Engineer: Which surface of the target does the binder cover? The target is a ubiquitin-like protease family profile domain-containing protein from Colocasia esculenta, and the design is a 63-residue minibinder.

Target sequence: MKKQEEEEETEEEDQRKRKEEEDEQRKKKEQEEDQRKKKDEEDEDDKSKEQHFDYAFGKLDRAPNEFDLLFSPMHVGTNHWALLVIHIKEKEFHVYDSLRNKLRRDIPQYVEELKRYLKGKHIDAEKWPLCYPDPCPQQGSEDDCGIFTCKYMECLARRGIQDFPFSQDDMPYVRAKFALHFIKAYFNAQERS

Starting binder: MSRRERLRRQLVFVAKGATPGMTIREKGELIIADLDRNAGNPKMREMAIEFKAAHRRLMRALQ

In silico complex, binder last:
């Protein structure tokens, strides 16, 4: 028990060190570009989050009743993707995470930040529940969280389809289907040029 | 960014086991191999026929 806790603390320290190195490299690049705006650098991260929310949700305050479902892919942790679905009429947040067997605090934190953003847009989502609906197909292993996120969006966008008729066994087919789409888009872009 | 480089990056995203340094040909071959390993499922066999045709067309276009 002590040994596992010490190992987990060491792993967390290693992750923090890698993240700090990345942040330092970003700051060096910014210093190389412009040294006159030091007083604005501390607010840069907050502006990036607001810009992200503005891009995804900025139209809600003008016509909230026109929206049924809004999709927000979430890049959480170091290398994980999950899907947030906002049910406007039902006033609920739904999360589809292909690795649900892990305890995560970053997804609820993302949603709390979104609730504060929405309050600034005169949408009171403070009491909207955060739901993890079933069914939610789970990946077996591998780095398929991005593909699962795309399939959740595809199925939900068909409206009324929440049974998600896919599993990890379908992933060879699903990967090929998306790749085929990208190849077709490549040929379509060539025709327009 | 060119259309070719955009496609190359997109295929890293979907091809299981792909690395950024792989060519478009190599990434497509990973997708084909994955389908062929699952050829007991007729859905995979049908997709493999369609994808192999698109991959051959793409390889000709990139020559």
């Amino acid at each position: 028990m002590k040994k596992q806790e010490e190992e987990e603390e060491t792993e967390e320290e290693d992750q923090r060190k890698r993240k700090e190195e990345e942040d330092e490299q970003r700051k060096k690049k910014e210093q190389e570009e412009d040294q006159r705006k030091k007083k604005d650098e501390e607010d840069e991260d907050d502006k990036s989050k607001e810009q992200h929310f503005d891009y995804a949700f900025g139209k809600l305050d003008r016509a909230p009743n026109e929206f049924d479902l809004l999709f927000s892919p979430m890049h959480v942790g170091t290398n994980h993707w999950a899907l947030l679905v906002i049910h406007i009429k039902e006033k609920e947040f739904h999360v589809y995470d292909s690795l649900r067997n892990k305890l995560r605090r970053d997804i609820p934190q993302y949603v709390e930040e979104l609730k504060r953003y929405l309050k600034g847009k005169h949408i009171d989502a403070e009491k909207w529940p955060l739901c993890y609906p079933d069914p939610c197909p789970q990946q077996g292993s591998e780095d398929d969280c991005g593909i699962f996120t795309c399939k959740y969006m595809e199925c939900l966008a068909r409206r009324g389809i929440q049974d998600f008729p896919f599993s990890q066994d379908d992933m060879p087919y699903v990967r090929a289907k998306f790749a085929l789409h990208f190849i077709k888009a490549y040929f379509n872009a060539q025709e327009r040029s | 960014m060119s259309r070719r480089e955009r496609l190359r990056r997109q295929l890293v995203f979907v091809a299981k086991g792909a690395t950024p340094g792989m060519t478009i040909r190599e990434k497509g071959e990973l997708i084909i191999a994955d389908l062929d390993r699952n050829a007991g499922n007729p859905k995979m066999r049908e997709m493999a026929i369609e994808f192999k045709a698109a991959h051959r067309r793409l390889m000709r276009a990139l020559q």

Analyst: Mainly a helical stretch from target Asp170 to Gln190, whose largely hydrophobic face meets the binder's three helices. Everything said here about structures and binding comes from computational prediction, not measurement. Each mutant is built on the best design so far, the incumbent, and compared with it.

Engineer: What does Arg3→Asn/Leu11→Arg do in the binder's first helix?

Analyst: It is predicted to destabilize the complex severely, leaving no reliable placement for the binder. Originally, Arg3 hydrogen-bonds to the backbone of target Tyr186, and Leu11 rests on target Ala179. Forcing a charge into that hydrophobic contact is a plausible cause, though neither mutation is isolated.

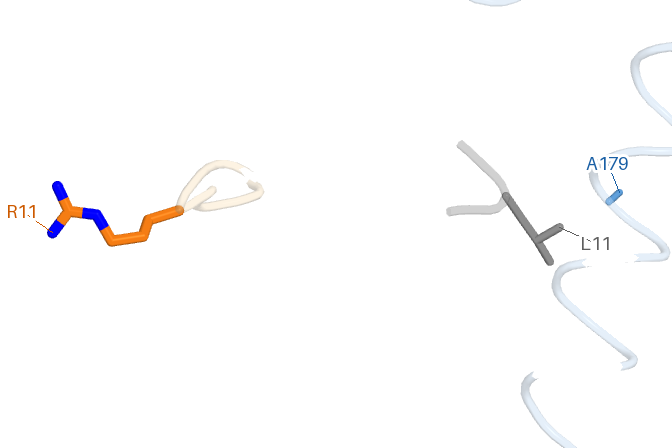
Leu11→Arg overlaid on the earlier pose, with the old side chain gray, the new one orange and target Ala179 blue. These views use one predicted model apiece and draw its polar contacts as dashes; the discussion ignores those that don't recur across predictions.

Engineer: And Arg3→Pro/Met44→His?

Analyst: Predicted stability is about the same. Proline loses the hydrogen bond but still touches target Tyr186 and Ala189. In the third helix, histidine gives up target Asp170 and bonds to the backbone of target Tyr173, so gains and losses may cancel.

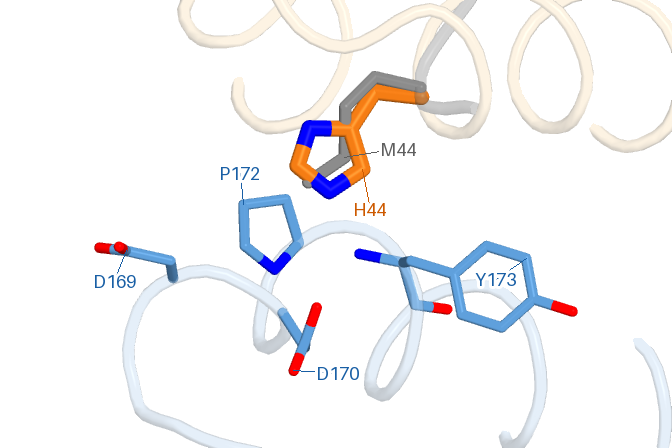
Met44→His with target Asp170, Pro172 and Tyr173.

Engineer: What about Lys43→Arg/Leu62→Lys in the third helix?

Analyst: This is predicted to leave stability essentially unchanged. Arg43 keeps target Tyr173 and adds a salt bridge to target Asp170, while Lys62 surrenders leucine's hydrophobic contact with target Tyr186. The starting design remains the incumbent.

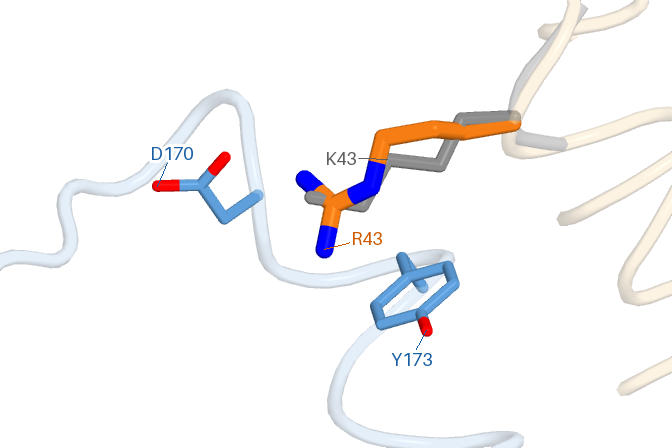
Lys43→Arg beside target Asp170 and Tyr173.

Engineer: How does Arg4→Phe/Met44→Tyr fare?

Analyst: It is predicted to stabilize the complex and becomes the incumbent. Position 4 only grazes target Tyr186 either way. Tyr44, like methionine, lies against target Pro172 and Tyr173, whose rings may suit an aromatic partner. The binder also shifts: its Phe13 reaches target Trp81 and Thr149, and its Val14 backbone hydrogen-bonds to target Arg175, although its Lys16 loses a salt bridge to target Glu142. Neither mutation can take sole credit.

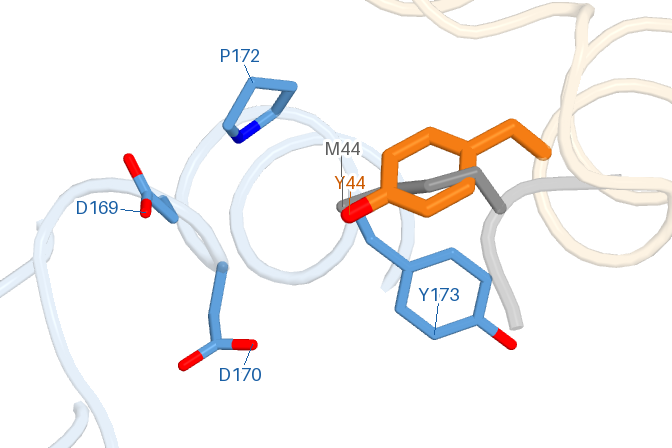
Met44→Tyr with target Asp170, Pro172 and Tyr173.

Engineer: With Phe4 and Tyr44 carried forward, what comes of Lys16→Arg/Arg57→Pro?

Analyst: No appreciable change in stability is predicted. Loop position 16 skims target Asp143 with either side chain. Pro57 largely loses arginine's contact with target Phe187, as does binder Ala61. Proline usually strains a helix, and the contacts don't explain why it is tolerated.

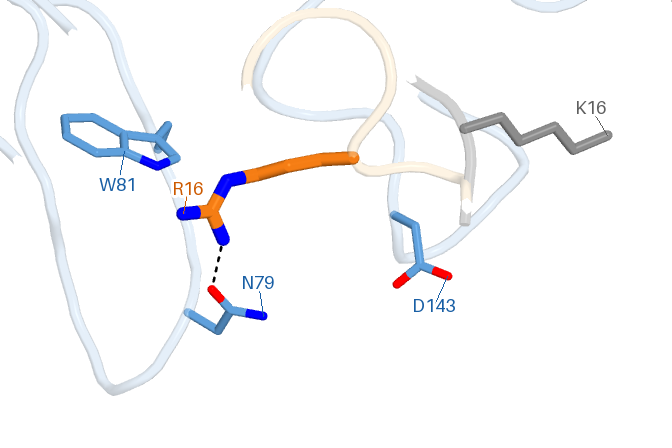
Lys16→Arg near target Asn79, Trp81 and Asp143.

Engineer: And Gln10→Val/Phe13→Leu in the first helix?

Analyst: That mutant is predicted to destabilize the complex. Position 10 still meets target Phe182, but where Phe13 spans target Trp81, Gly146, Thr149 and Cys150, leucine reaches only Trp81. The smaller side chain probably underfills this patch. The backbone hydrogen bond to target Arg175 also disappears.

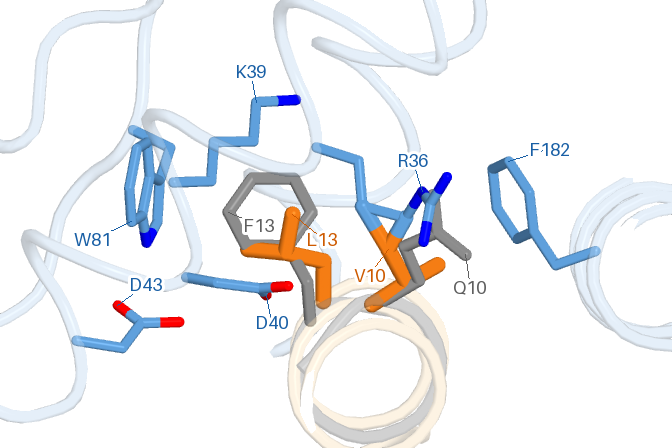
Phe13→Leu and Gln10→Val with target residues including Trp81 and Phe182.

Engineer: What does Arg3→Pro/Tyr44→His do on this incumbent?

Analyst: It is predicted to destabilize the complex. Pro3 cannot bond to the backbone of target Tyr186. His44 keeps target Pro172 and Tyr173, but binder Phe13 leaves target Trp81 and Thr149, and the bond to target Arg175 breaks. The same two residues are neutral in the starting design, perhaps because it lacks those Phe13 contacts and that Arg175 bond anyway.

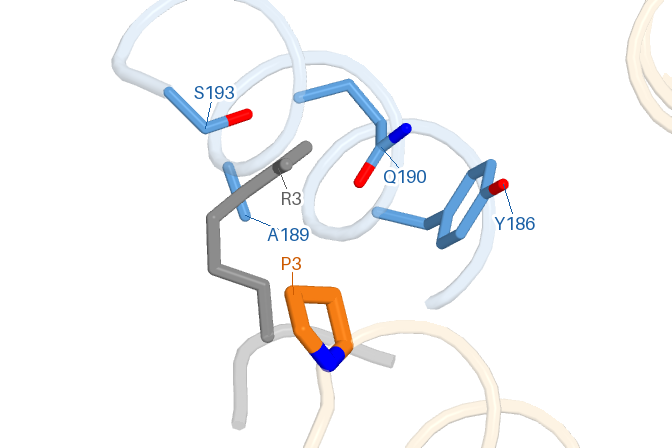
Arg3→Pro beside target Tyr186, Ala189 and Gln190.

Engineer: How about Val14→Tyr/Lys43→Ile?

Analyst: The pair is predicted to destabilize the complex. Tyr14 keeps target Ile147 and adds Cys150 and Phe182, but loses valine's backbone bond to target Arg175. Ile43 stays on target Tyr173. Binder Arg3 also loses its hydrogen bond, suggesting that the bulky ring displaces the first helix.

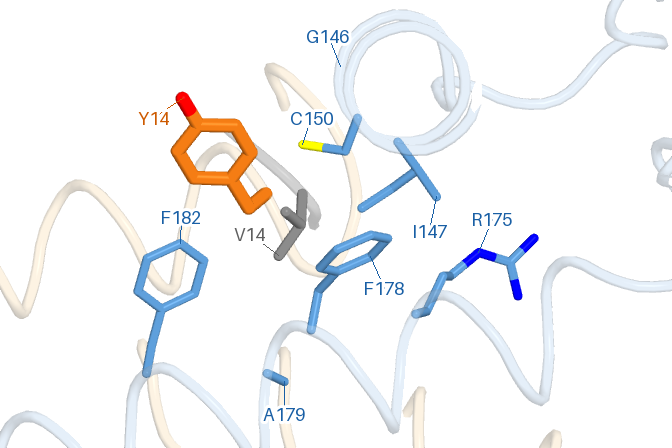
Val14→Tyr among target Ile147, Cys150, Arg175 and Phe182.

Engineer: And Arg9→Asn/Tyr44→Gln?

Analyst: Destabilization is predicted here too. In the first helix, Arg9 merely brushes target Glu41, and asparagine finds no lasting partner. Gln44 holds target Tyr173 but lets go of Pro172, and the backbone bond to target Arg175 is lost. That fits a useful role for tyrosine without proving it.

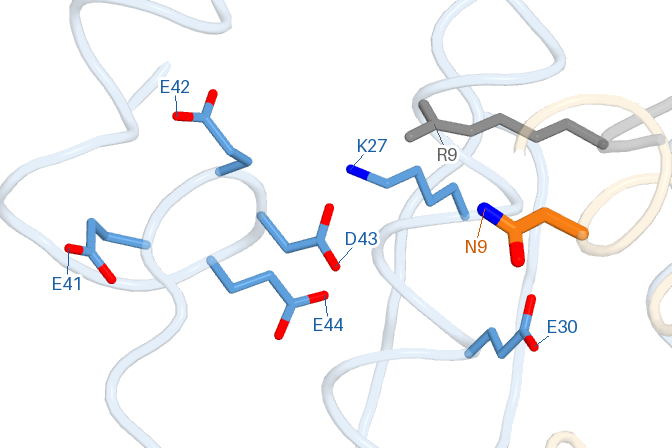
Arg9→Asn with target residues including Glu41, Glu42 and Asp43.

Engineer: What happens with Arg3→Gln/Lys43→Arg?

Analyst: The complex is predicted to be about as stable as before. Gln3 retains contact with target Tyr186 without the hydrogen bond, and Arg43 lies on target Tyr173 as lysine does. That bond therefore seems dispensable, at least in this pairing.

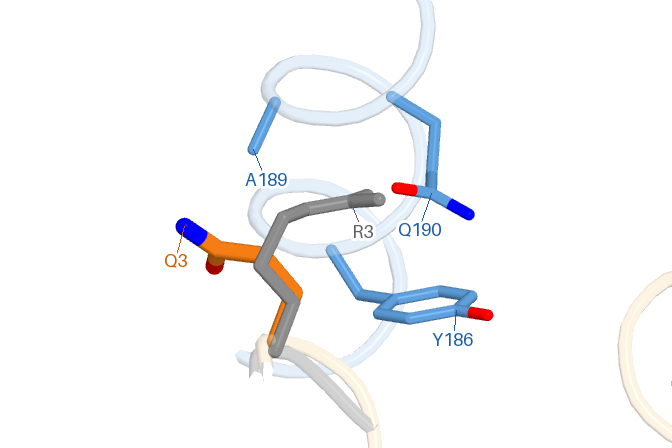
Arg3→Gln beside target Tyr186, Ala189 and Gln190.

Engineer: And with Leu11→Phe/Leu35→Pro?

Analyst: These are predicted to destabilize the complex greatly, and no trustworthy binding arrangement emerges. The leucines sit on target Ala179 and Ala176, respectively. Phenylalanine may crowd a close fit, proline may disrupt the binder's second helix, or both.

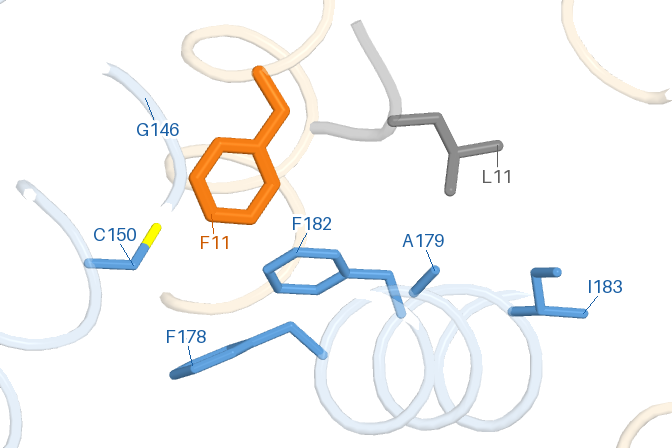
Leu11→Phe overlaid on the earlier pose, near target Ala179, Phe182 and Ile183.

Engineer: What is the result of Arg3→Asp/Gln10→Thr?

Analyst: The mutant is predicted to destabilize the complex. The short aspartate hardly reaches target Tyr186, Ala189 and Gln190, all of which arginine covers. Thr10 remains on target Phe182, but the binder shifts, and its Val14 and Ile31 lose their contacts with target Arg175.

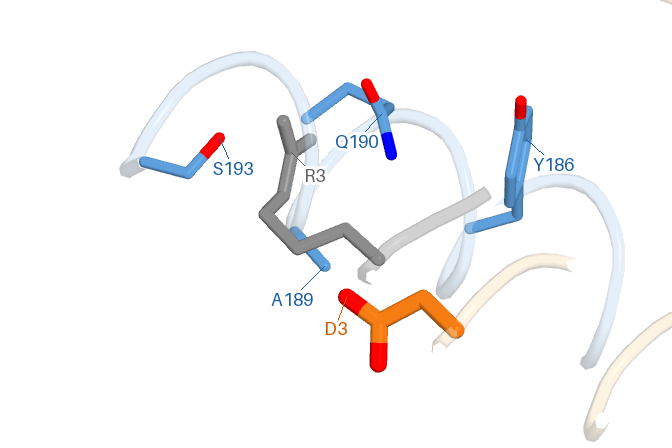
Arg3→Asp beside target Tyr186, Ala189 and Gln190.

Engineer: How does Arg3→Trp/Val14→Trp compare?

Analyst: It is predicted to destabilize the complex. Trp3 leaves target Tyr186 for Pro73, while Trp14 loses target Ile147 and Arg175 and only skims Asp143. Binder Leu7 comes away from target Ile183 and Tyr186. The large rings apparently cannot fit the incumbent's arrangement.

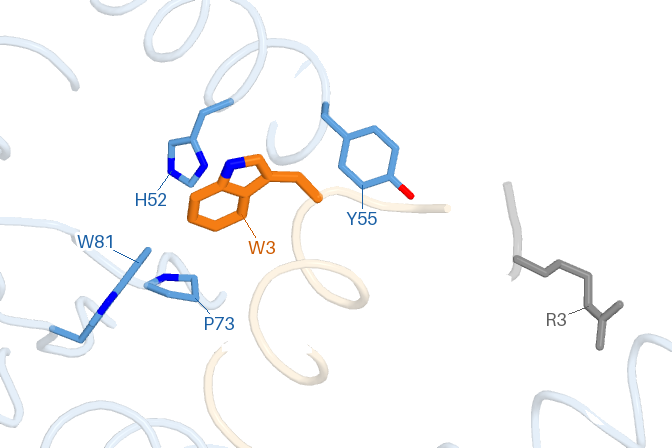
Arg3→Trp with target His52, Tyr55, Pro73 and Trp81.

Engineer: And Ala15→Met/Asp34→Leu?

Analyst: A large destabilization is predicted. Met15, in the loop, makes fuller contact with target Arg175 than alanine does. In the second helix, however, Leu34 loses aspartate's salt bridge to that arginine and most of its contact with target Pro172. Hydrophobic contact is probably a poor substitute for charge pairing here.

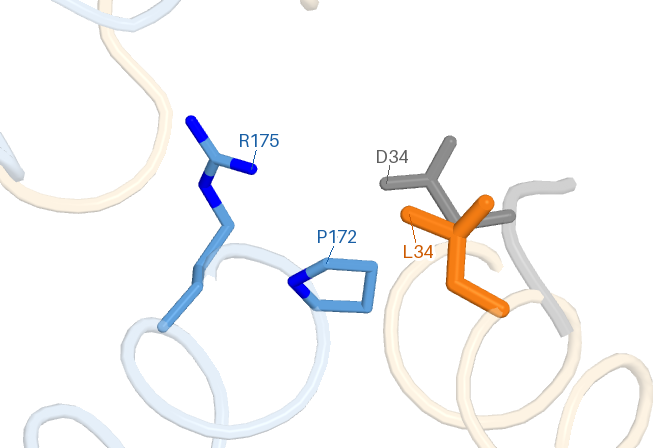
Asp34→Leu beside target Pro172 and Arg175.

Engineer: What about Phe4→Arg/Arg57→Glu?

Analyst: This is predicted to destabilize the complex sharply. The direct contacts don't explain it: position 4 still grazes target Tyr186, and position 57 still meets target Phe187. The binder does move, losing the backbone bond to target Arg175 and contacts with target Thr149 and Gln190, so the effect may be indirect.

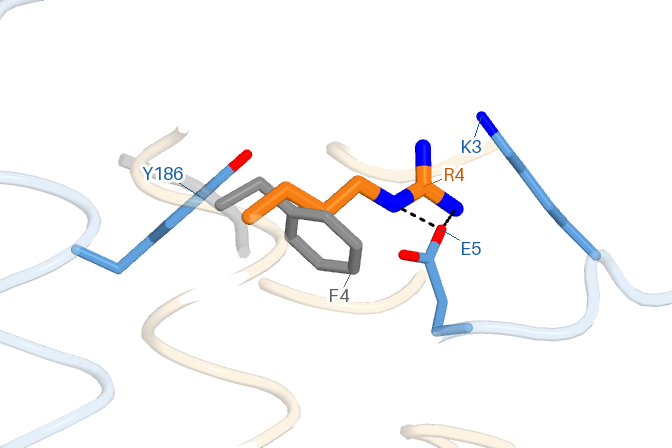
Phe4→Arg with target Lys3, Glu5 and Tyr186.

Engineer: And Gln10→Met/Val14→Ile?

Analyst: The pair is predicted to stabilize the complex, making it the incumbent. Ile14 preserves valine's contact with target Ile147 and the backbone bond to target Arg175, and now also nestles against target Arg175, Phe178, Ala179 and Phe182. Met10 offers target Phe182 a less polar partner than glutamine. Better filling of this hydrophobic site is the likely reason, though the two contributions aren't separated.

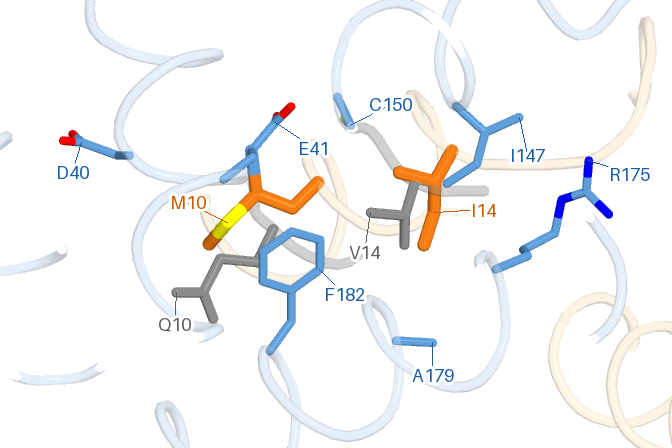
Val14→Ile and Gln10→Met with target Ile147, Arg175, Ala179 and Phe182.

Engineer: With Met10 and Ile14 kept too, what does Arg9→Ser/Ala61→Arg do?

Analyst: Predicted stability hardly moves, so the incumbent stays. Position 9 has no persistent target contact before or after, and Arg61, near the end of the third helix, meets target Phe187 as alanine does.

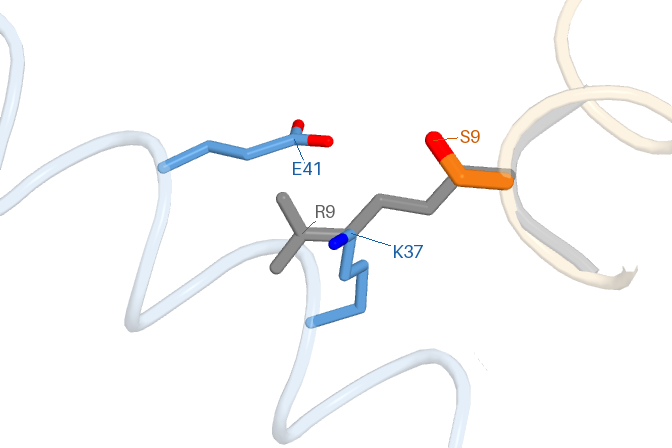
Arg9→Ser with target Lys37 and Glu41.

Engineer: Which design is best overall?

Analyst: The one carrying Arg4→Phe/Gln10→Met/Val14→Ile/Met44→Tyr. Together these are predicted to stabilize the complex greatly relative to the start, and the interface is modelled with confidence.

Final binder: MSRFERLRRMLVFIAKGATPGMTIREKGELIIADLDRNAGNPKYREMAIEFKAAHRRLMRALQ

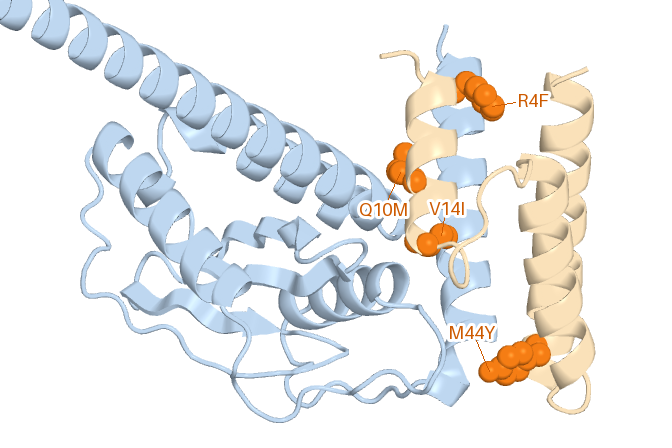
The final complex, with the target pale blue, the binder pale orange and side chains that differ from the start as orange spheres.

Engineer: So what does this target want from a binder?

Analyst: The predictions favor hydrophobic cover along the target helix from Ala176 to Phe187, supplied by binder Leu7, Leu11, Ile31, Leu35, Met47, Phe51 and Leu58. They favor methionine at binder position 10 together with a medium-sized branched side chain at 14, whose backbone bonds to target Arg175. Aromatic rings appear to suit position 13, against target Trp81, and position 44, where tyrosine meets target Pro172 and Tyr173. Binder Asp34 looks worth keeping, although its salt bridge is absent from the final model, as does Phe4, despite its slight contact. Position 3 accepts arginine or glutamine.

Because the mutations come in pairs, the cautions are inferences. On the binder, the predictions disfavor charge or extra bulk at 11, large rings at 14, leucine at 13 or 34, proline at 35, and acidic residues at 3 or 57.